# Shaping a minibinder against a RepB replication initiator

The target is a RepB family plasmid replication initiator protein from Gammaproteobacteria.

Target sequence: MFNEHLPPLLYQLKQFIKYNLEHVKSFKNKYSMRVYEWLLKELTQRKTNKANVKISIDDFKFMLMLENNYHEYKLLNHWVLKPIAKDLNTYSNMNISIEKYGRPADSLVFQCELENQ

Starting binder sequence: DDDDDDEELAEVLRRLRAFFRAAANGKVSSIPDDQFDEVIDLYLRVVERKYRRNGGRMSRFALRELLLSVIRIKREIHEYIEEAAERSERRRQ

Computed backbone of the complex, before any changes:
């Protein structure tokens, strides 16, 4: 049986970590890893694979150290939000969509779901 | 047993401290992937033994917590190296 050559749980843990770290290494946008970490933490704390995660635009920008950048939503969306969504949807096990709220926009909702593993 | 886990966790901590000391002394500009992988392999051995003693099962949420811990360790090391490089640059000016 497989156990005689390698400890099955240790091998499974190593493959799980290696596979998921390889995903984040492929990200093209520098903000994508922090957003992936944040959303994974939210799903993990809620003990779910799927959630809508709301954050104010000010808090989102603070998390990414963007307090003094992208003062218009259109610029934030084009240079930050769309590239992050492309990275997570292309390279990771998490699928997301991002909706704005407010007039003018003051918050974001990340609709996120982890794929089966 | 529990004493082996404590010894290996202490080794993980010693290696992480060595990375931070090397960065503070300007000896490294980034952590090599193979050295990071070695530290993570040690950490995973401790985690695996702990879960084996508890029935050999790890829930998908415990696996996510583990992945989060690894991601955070990597990010913190990179941030510390960047901060140390910034301090060294200011001292040269």
């Amino acid at each position: 049986m497989f156990n005689e050559h390698l400890p099955p749980l240790l091998y499974q843990l190593k493959q799980f970590i290696k596979y998921n770290l390889e995903h984040v290494k492929s990200f093209k946008n520098k903000y994508s890893m922090r957003v992936y970490e944040w959303l994974l933490k939210e799903l993990t704390q809620r003990k779910t694979n799927k959630a809508n995660v709301k954050i104010s635009i000010d808090d989102f920008k603070f998390m990414l150290m963007l307090e003094n950048n992208y003062h218009e939503y259109k610029l934030l969306n084009h240079w930050v939000l769309k590239p992050i969504a492309k990275d997570l949807n292309t390279y990771s096990n998490m699928n997301i969509s991002i909706e704005k709220y407010g007039r003018p926009a003051d918050s974001l909702v990340f609709q996120c779901e982890l794929e089966n593993q | 047993d529990d004493d082996d886990d404590d010894e290996e966790l202490a080794e993980v901590l010693r290696r992480l401290r060595a990375f931070f000391r090397a960065a503070a002394n300007g000896k490294v500009s980034s952590i090599p992937d193979d050295q990071f992988d070695e530290v993570i392999d040690l950490y995973l051995r401790v985690v695996e033994r702990k879960y084996r003693r508890n029935g050999g099962r790890m829930s998908r949420f415990a696996l996510r917590e583990l992945l989060l811990s690894v991601i955070r360790i990597k990010r913190e090391i990179h941030e510390y190296i960047e901060e140390a490089a910034e301090r060294s640059e200011r001292r040269r000016q």

All structures and binding effects described here are computed, and none is measured.

## Helix 3 and the target's L13, F16 and I17

The first mutant, L63F in binder helix 3, scores below the starting design, our initial reference. The leucine rests against target F16, while the mutant has no reliable modelled pose. A rigid ring may be hard to fit here.

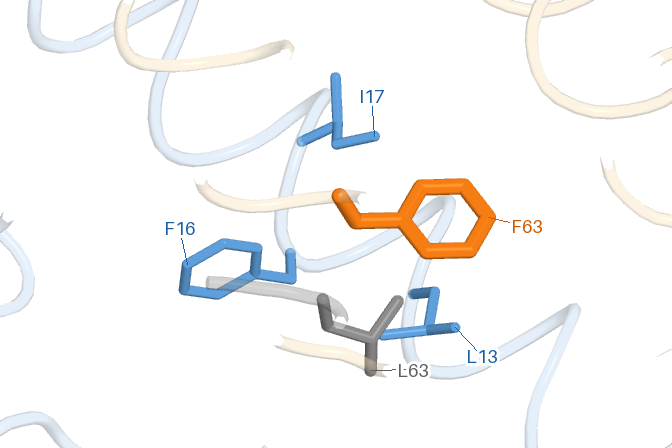
L63F beside target L13, F16 and I17, with the old side chain gray, the new one orange and target residues blue. Each close-up shows one of several predicted models, with close polar atoms joined by dashes; a bond that most other predictions lack is treated as absent in the text.

L66Y with E79D, both in helix 3, is predicted to impair binding severely. L66 lies against target L13 and I17, E79 has no lasting target contact, and the mutant cannot be placed with confidence. Crowding by the tyrosine is plausible, though the changes are not separated.

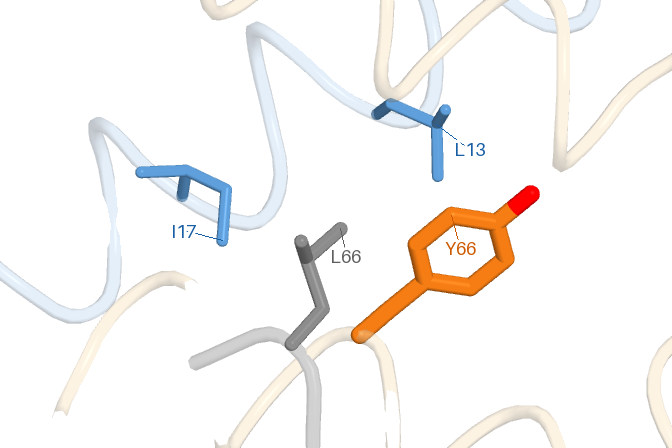
L66Y, overlaid on the earlier pose, with target L13 and I17.

With L66V alone, computed binding goes up sharply, and this mutant becomes the reference. Valine only grazes target L13 and I17, but binder V47 now reaches L13 and binder L67 reaches target L21. Binder D41 and V70 lose target K14 and L21, respectively. The smaller side chain may let its neighbors settle more comfortably.

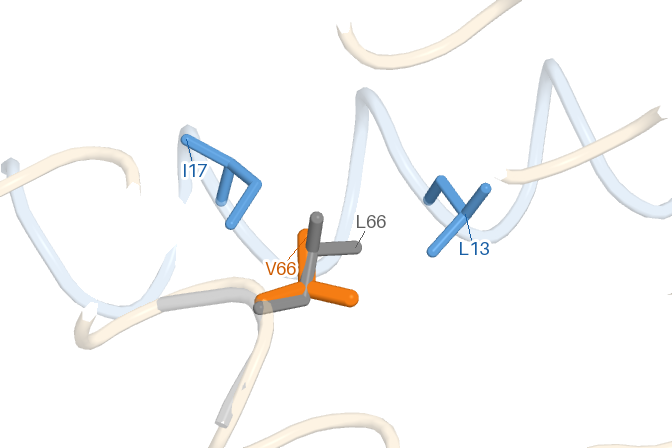
L66V next to target L13 and I17.

## The loop between helices 2 and 3, and its flanks

M58L in the loop, paired with V70R in helix 3, is expected to hurt badly. M58 covers target L9 and L13, V70 meets target I17, and no dependable pose emerges for the mutant. Arginine would bring charge onto a greasy surface, but the loop change could also contribute.

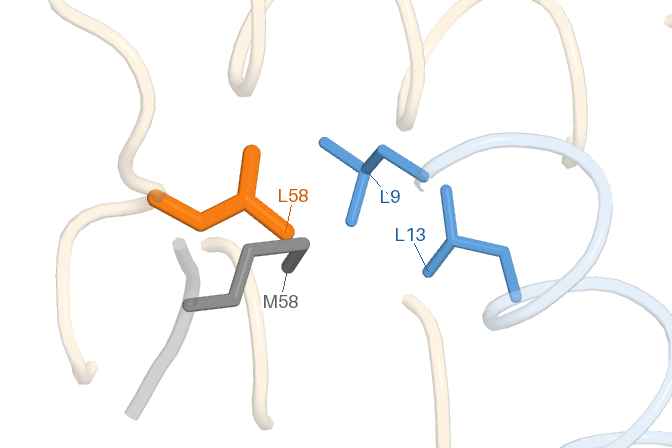
M58L, superimposed on the earlier pose, with target L9 and L13.

G56I, in the same loop, scores far below the reference. The glycine just brushes target L9, and the mutant's placement is uncertain. The loop may need a backbone shape that glycine adopts easily and β-branched isoleucine resists.

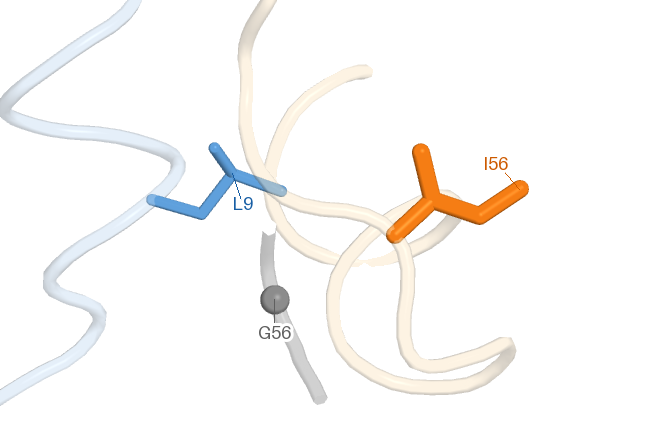
G56I, overlaid on the earlier pose, near target L9.

E48F in helix 2 is predicted to destabilize the complex greatly. The glutamate lies along target L9 and L10, and the phenylalanine mutant finds no convincing pose. Hydrophobic neighbors do not guarantee room for a ring: glutamate can offer them its methylenes while keeping its tip in water.

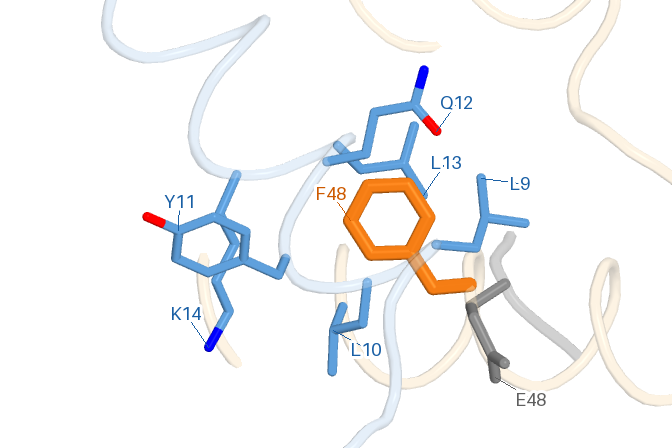
E48F, set onto the earlier pose, with target L9 through K14.

For L68F in helix 3, computed binding goes down. Leucine nestles among target E37, L40, K41 and T44, whereas phenylalanine keeps only E37 and K41. The ring apparently cannot sit as deeply.

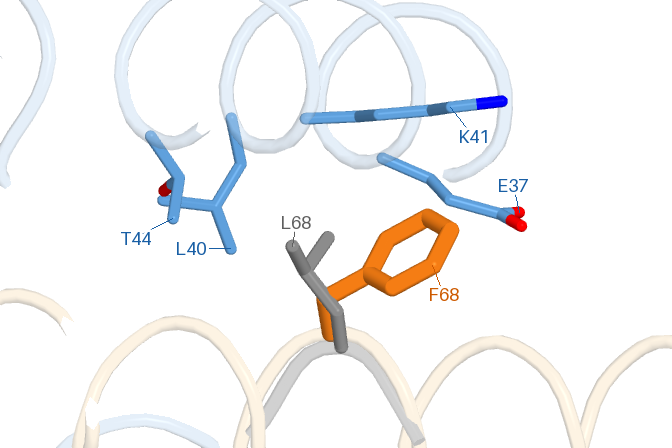
L68F with target E37, L40, K41 and T44.

Combining E48Q in helix 2 with R64K in helix 3 is predicted to impair binding heavily. In the reference, E48 touches target L9 and L10, while R64 leans on target L40, T44 and L114 and hydrogen-bonds to N49 and the T48 backbone. The mutant has no trustworthy pose. Lysine may be unable to reproduce arginine's spread of hydrogen bonds, though losing the charge at 48 could matter too.

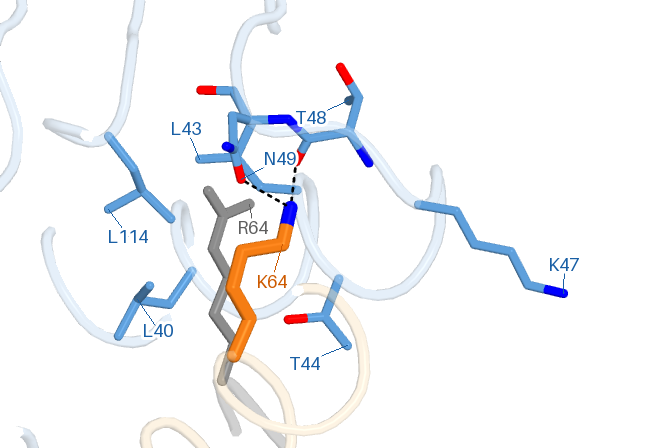
R64K among target L40, L43, T44, K47, T48, N49 and L114.

## Along helix 3 and the preceding loop

L63M is predicted to improve binding and is carried into the reference. Where leucine touches only target F16, methionine extends to Q12 and L13 as well, although binder R64 lets go of target L40. A flexible, unbranched chain probably follows this surface better than leucine or phenylalanine.

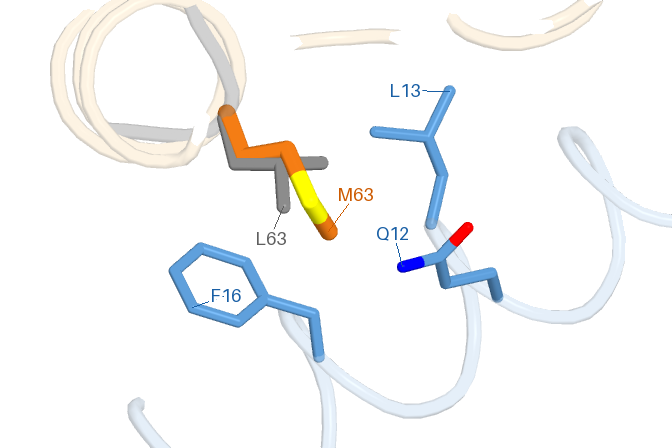
L63M with target Q12, L13 and F16.

D6R in helix 1 plus I71V in helix 3 scores below the reference. Position 6 stays clear of the target either way. Valine retains target L21, Y36 and E37 but drops M33, and binder L68 loses target E37 and T44. Binder R72 gains a salt bridge to E37, which may not make up for the thinner packing.

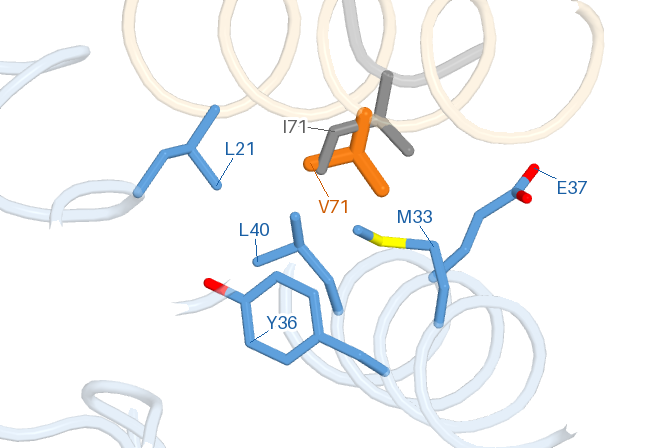
I71V with target L21, M33, Y36, E37 and L40.

Computed binding goes down steeply with the loop change M58Y. Tyrosine still meets target L9 and L13, but binder R45, M63 and I71 lose target L10, Q12 and L21, respectively. The bulkier ring may disturb how the rest of the binder sits.

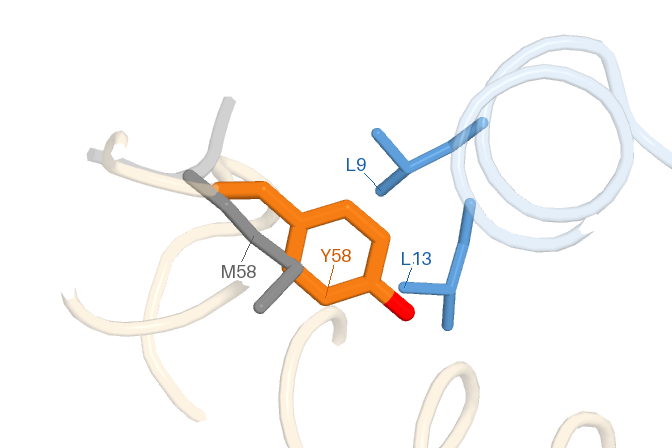
M58Y against target L9 and L13.

E65D together with K74Y, both in helix 3, is predicted to stabilize the complex, and both enter the reference. The shorter acid at 65 nearly withdraws from target T44. K74 has no persistent partner, whereas Y74 spreads over target L21, V24, K25 and M33. Binder F36 and V70 also pick up L21, as binder L67 releases it. The ring looks like the main contributor, but this pair cannot prove it.

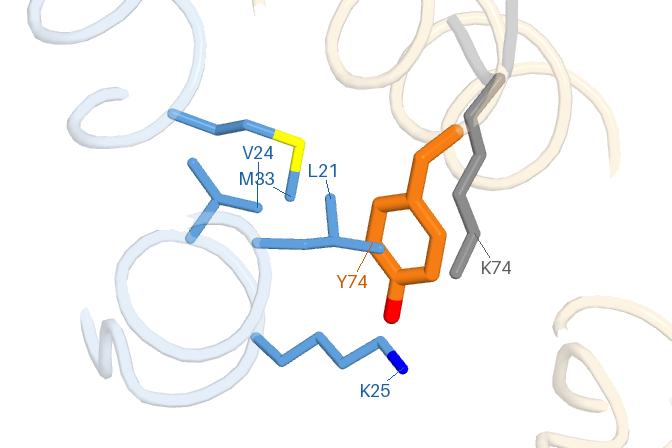
K74Y with target L21, V24, K25 and M33.

R52E in helix 2, combined with I71V, is expected to hurt. Neither residue at 52 engages the target. I71 now touches target V24, Y36 and E37, but valine keeps only Y36, and binder L68 again loses target T44. Shortening 71 is a plausible cause, though the charge reversal may play a part.

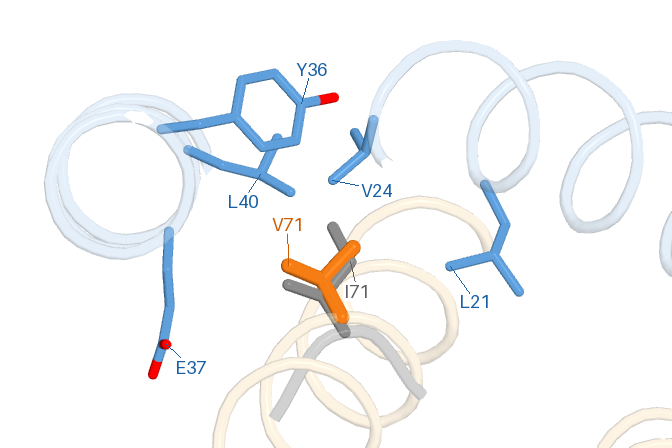
I71V with target L21, V24, Y36, E37 and L40.

## Helix 3 and the binder's outer positions

K27E, in the loop after helix 1, scores far below the reference. Neither side chain has a steady target contact. Binder R45 and E48 lose target L10 and L9, respectively, while binder D37 gains a salt bridge to target K18. The contacts do not explain so large an effect.

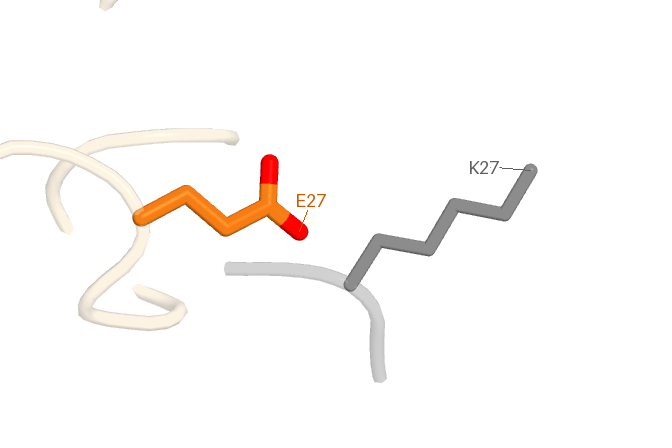
K27E, with the old binder overlaid on the new pose and no target residue close enough to draw.

Back in helix 3, M63V is predicted to impair binding. Valine contacts target L13 and F16 just as methionine does, though binder I71 loses target E37. A short, branched side chain presumably fills the space less well, consistent with methionine's advantage over leucine.

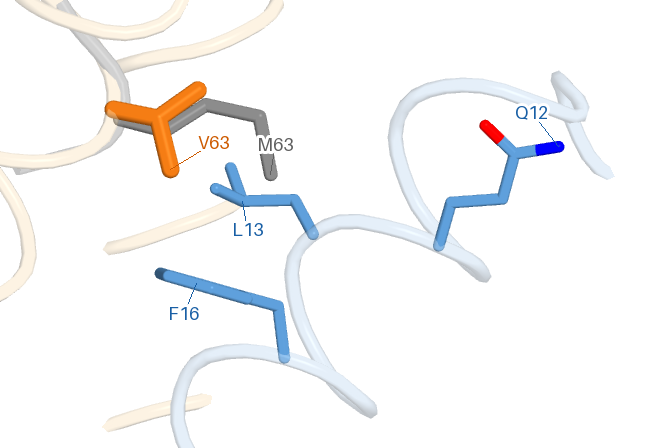
M63V with target Q12, L13 and F16.

With R45E in helix 2 and I71V, computed binding goes down a long way. Glutamate gives up the arginine's contact with target L10, valine again keeps only target Y36, and the pose shifts. The drop exceeds those of the other I71V mutants, which suggests that R45 matters, although neither change is tested alone.

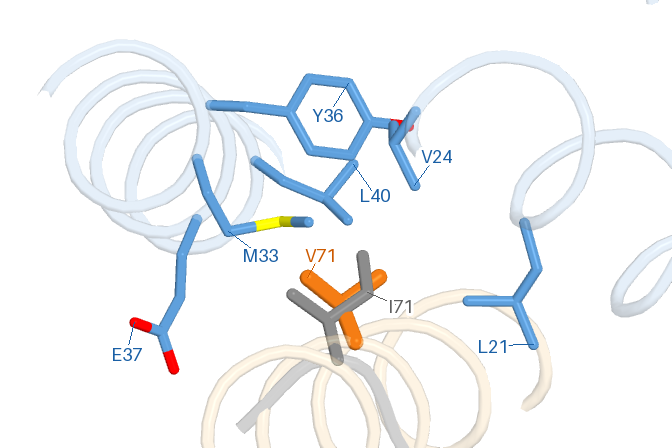
I71V with target L21, V24, M33, Y36, E37 and L40.

Y74Q in helix 3 is predicted to destabilize the complex strongly. Of the tyrosine's partners, target L21, V24, K25 and M33, glutamine merely skims L21 and K25. Binder D33 also loses its salt bridge to K25. This single change shows how much the modelled interface relies on Y74, probably for its broad aromatic face.

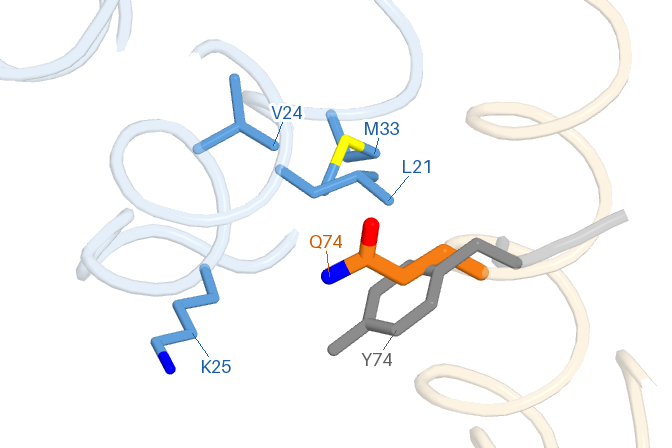
Y74Q with target L21, V24, K25 and M33.

R75F, next along helix 3, is expected to hurt. Phenylalanine keeps the packing against target M33 and R34 and removes a like-charge encounter with R34, but it forfeits the salt bridge to target E37. That bridge seems worth the repulsion, even though binder R72 forms a replacement.

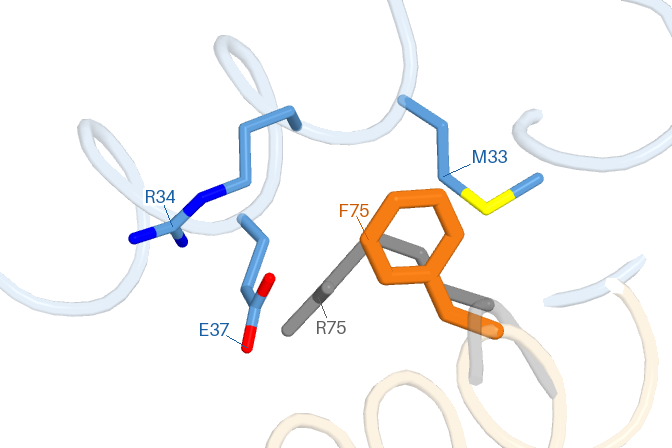
R75F with target M33, R34 and E37.

E82D, farther down helix 3, scores below the reference. Neither acid holds a target contact, yet binder F36, L68 and I71 lose target L21, T44 and E37, respectively. Aspartate's lower helix propensity could be responsible, but the contacts give no direct explanation.

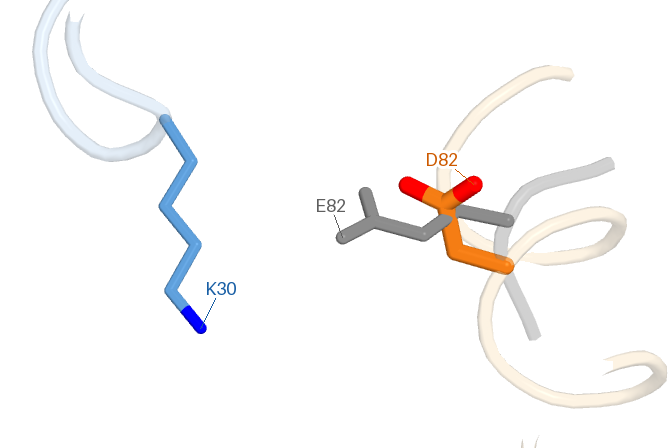
E82D near target K30.

## What the target wants from a binder

The best design carries L63M, E65D, L66V and K74Y. It scores far above the start, and its interface is predicted with confidence.

Final binder sequence: DDDDDDEELAEVLRRLRAFFRAAANGKVSSIPDDQFDEVIDLYLRVVERKYRRNGGRMSRFAMRDVLLSVIRIYREIHEYIEEAAERSERRRQ

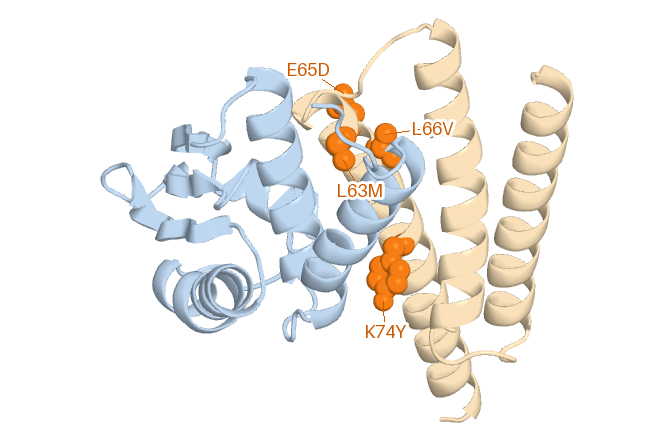
The final complex, with the target pale blue, the binder pale orange and side chains that differ from the start as orange spheres.

The predictions favor a closely fitted hydrophobic face on binder helix 3. They prefer flexible methionine at 63 against target L13 and F16, small valine at 66 beside target I17, and leucine at 68 among target E37, L40, K41 and T44. Tyrosine suits 74, over target L21, V24, K25 and M33. Binder L67, V70 and I71 complete this face, though none is changed in isolation.

Around the target's L9, L10 and L13, the models favor keeping binder R45, E48, G56 and M58, with L44 and V47 adding nonpolar packing. The modelled polar anchors are binder R64, which hydrogen-bonds to target T48 and N49, and the salt bridges from binder D33 to target K25 and binder R75 to target E37.

The predictions argue against aromatic rings at 48, 58, 63, 68 and 75, and probably 66, against isoleucine at 56, and against shrinking 63, 74 and probably 71. Positions away from the target also call for care, since K27E and E82D both lower computed binding.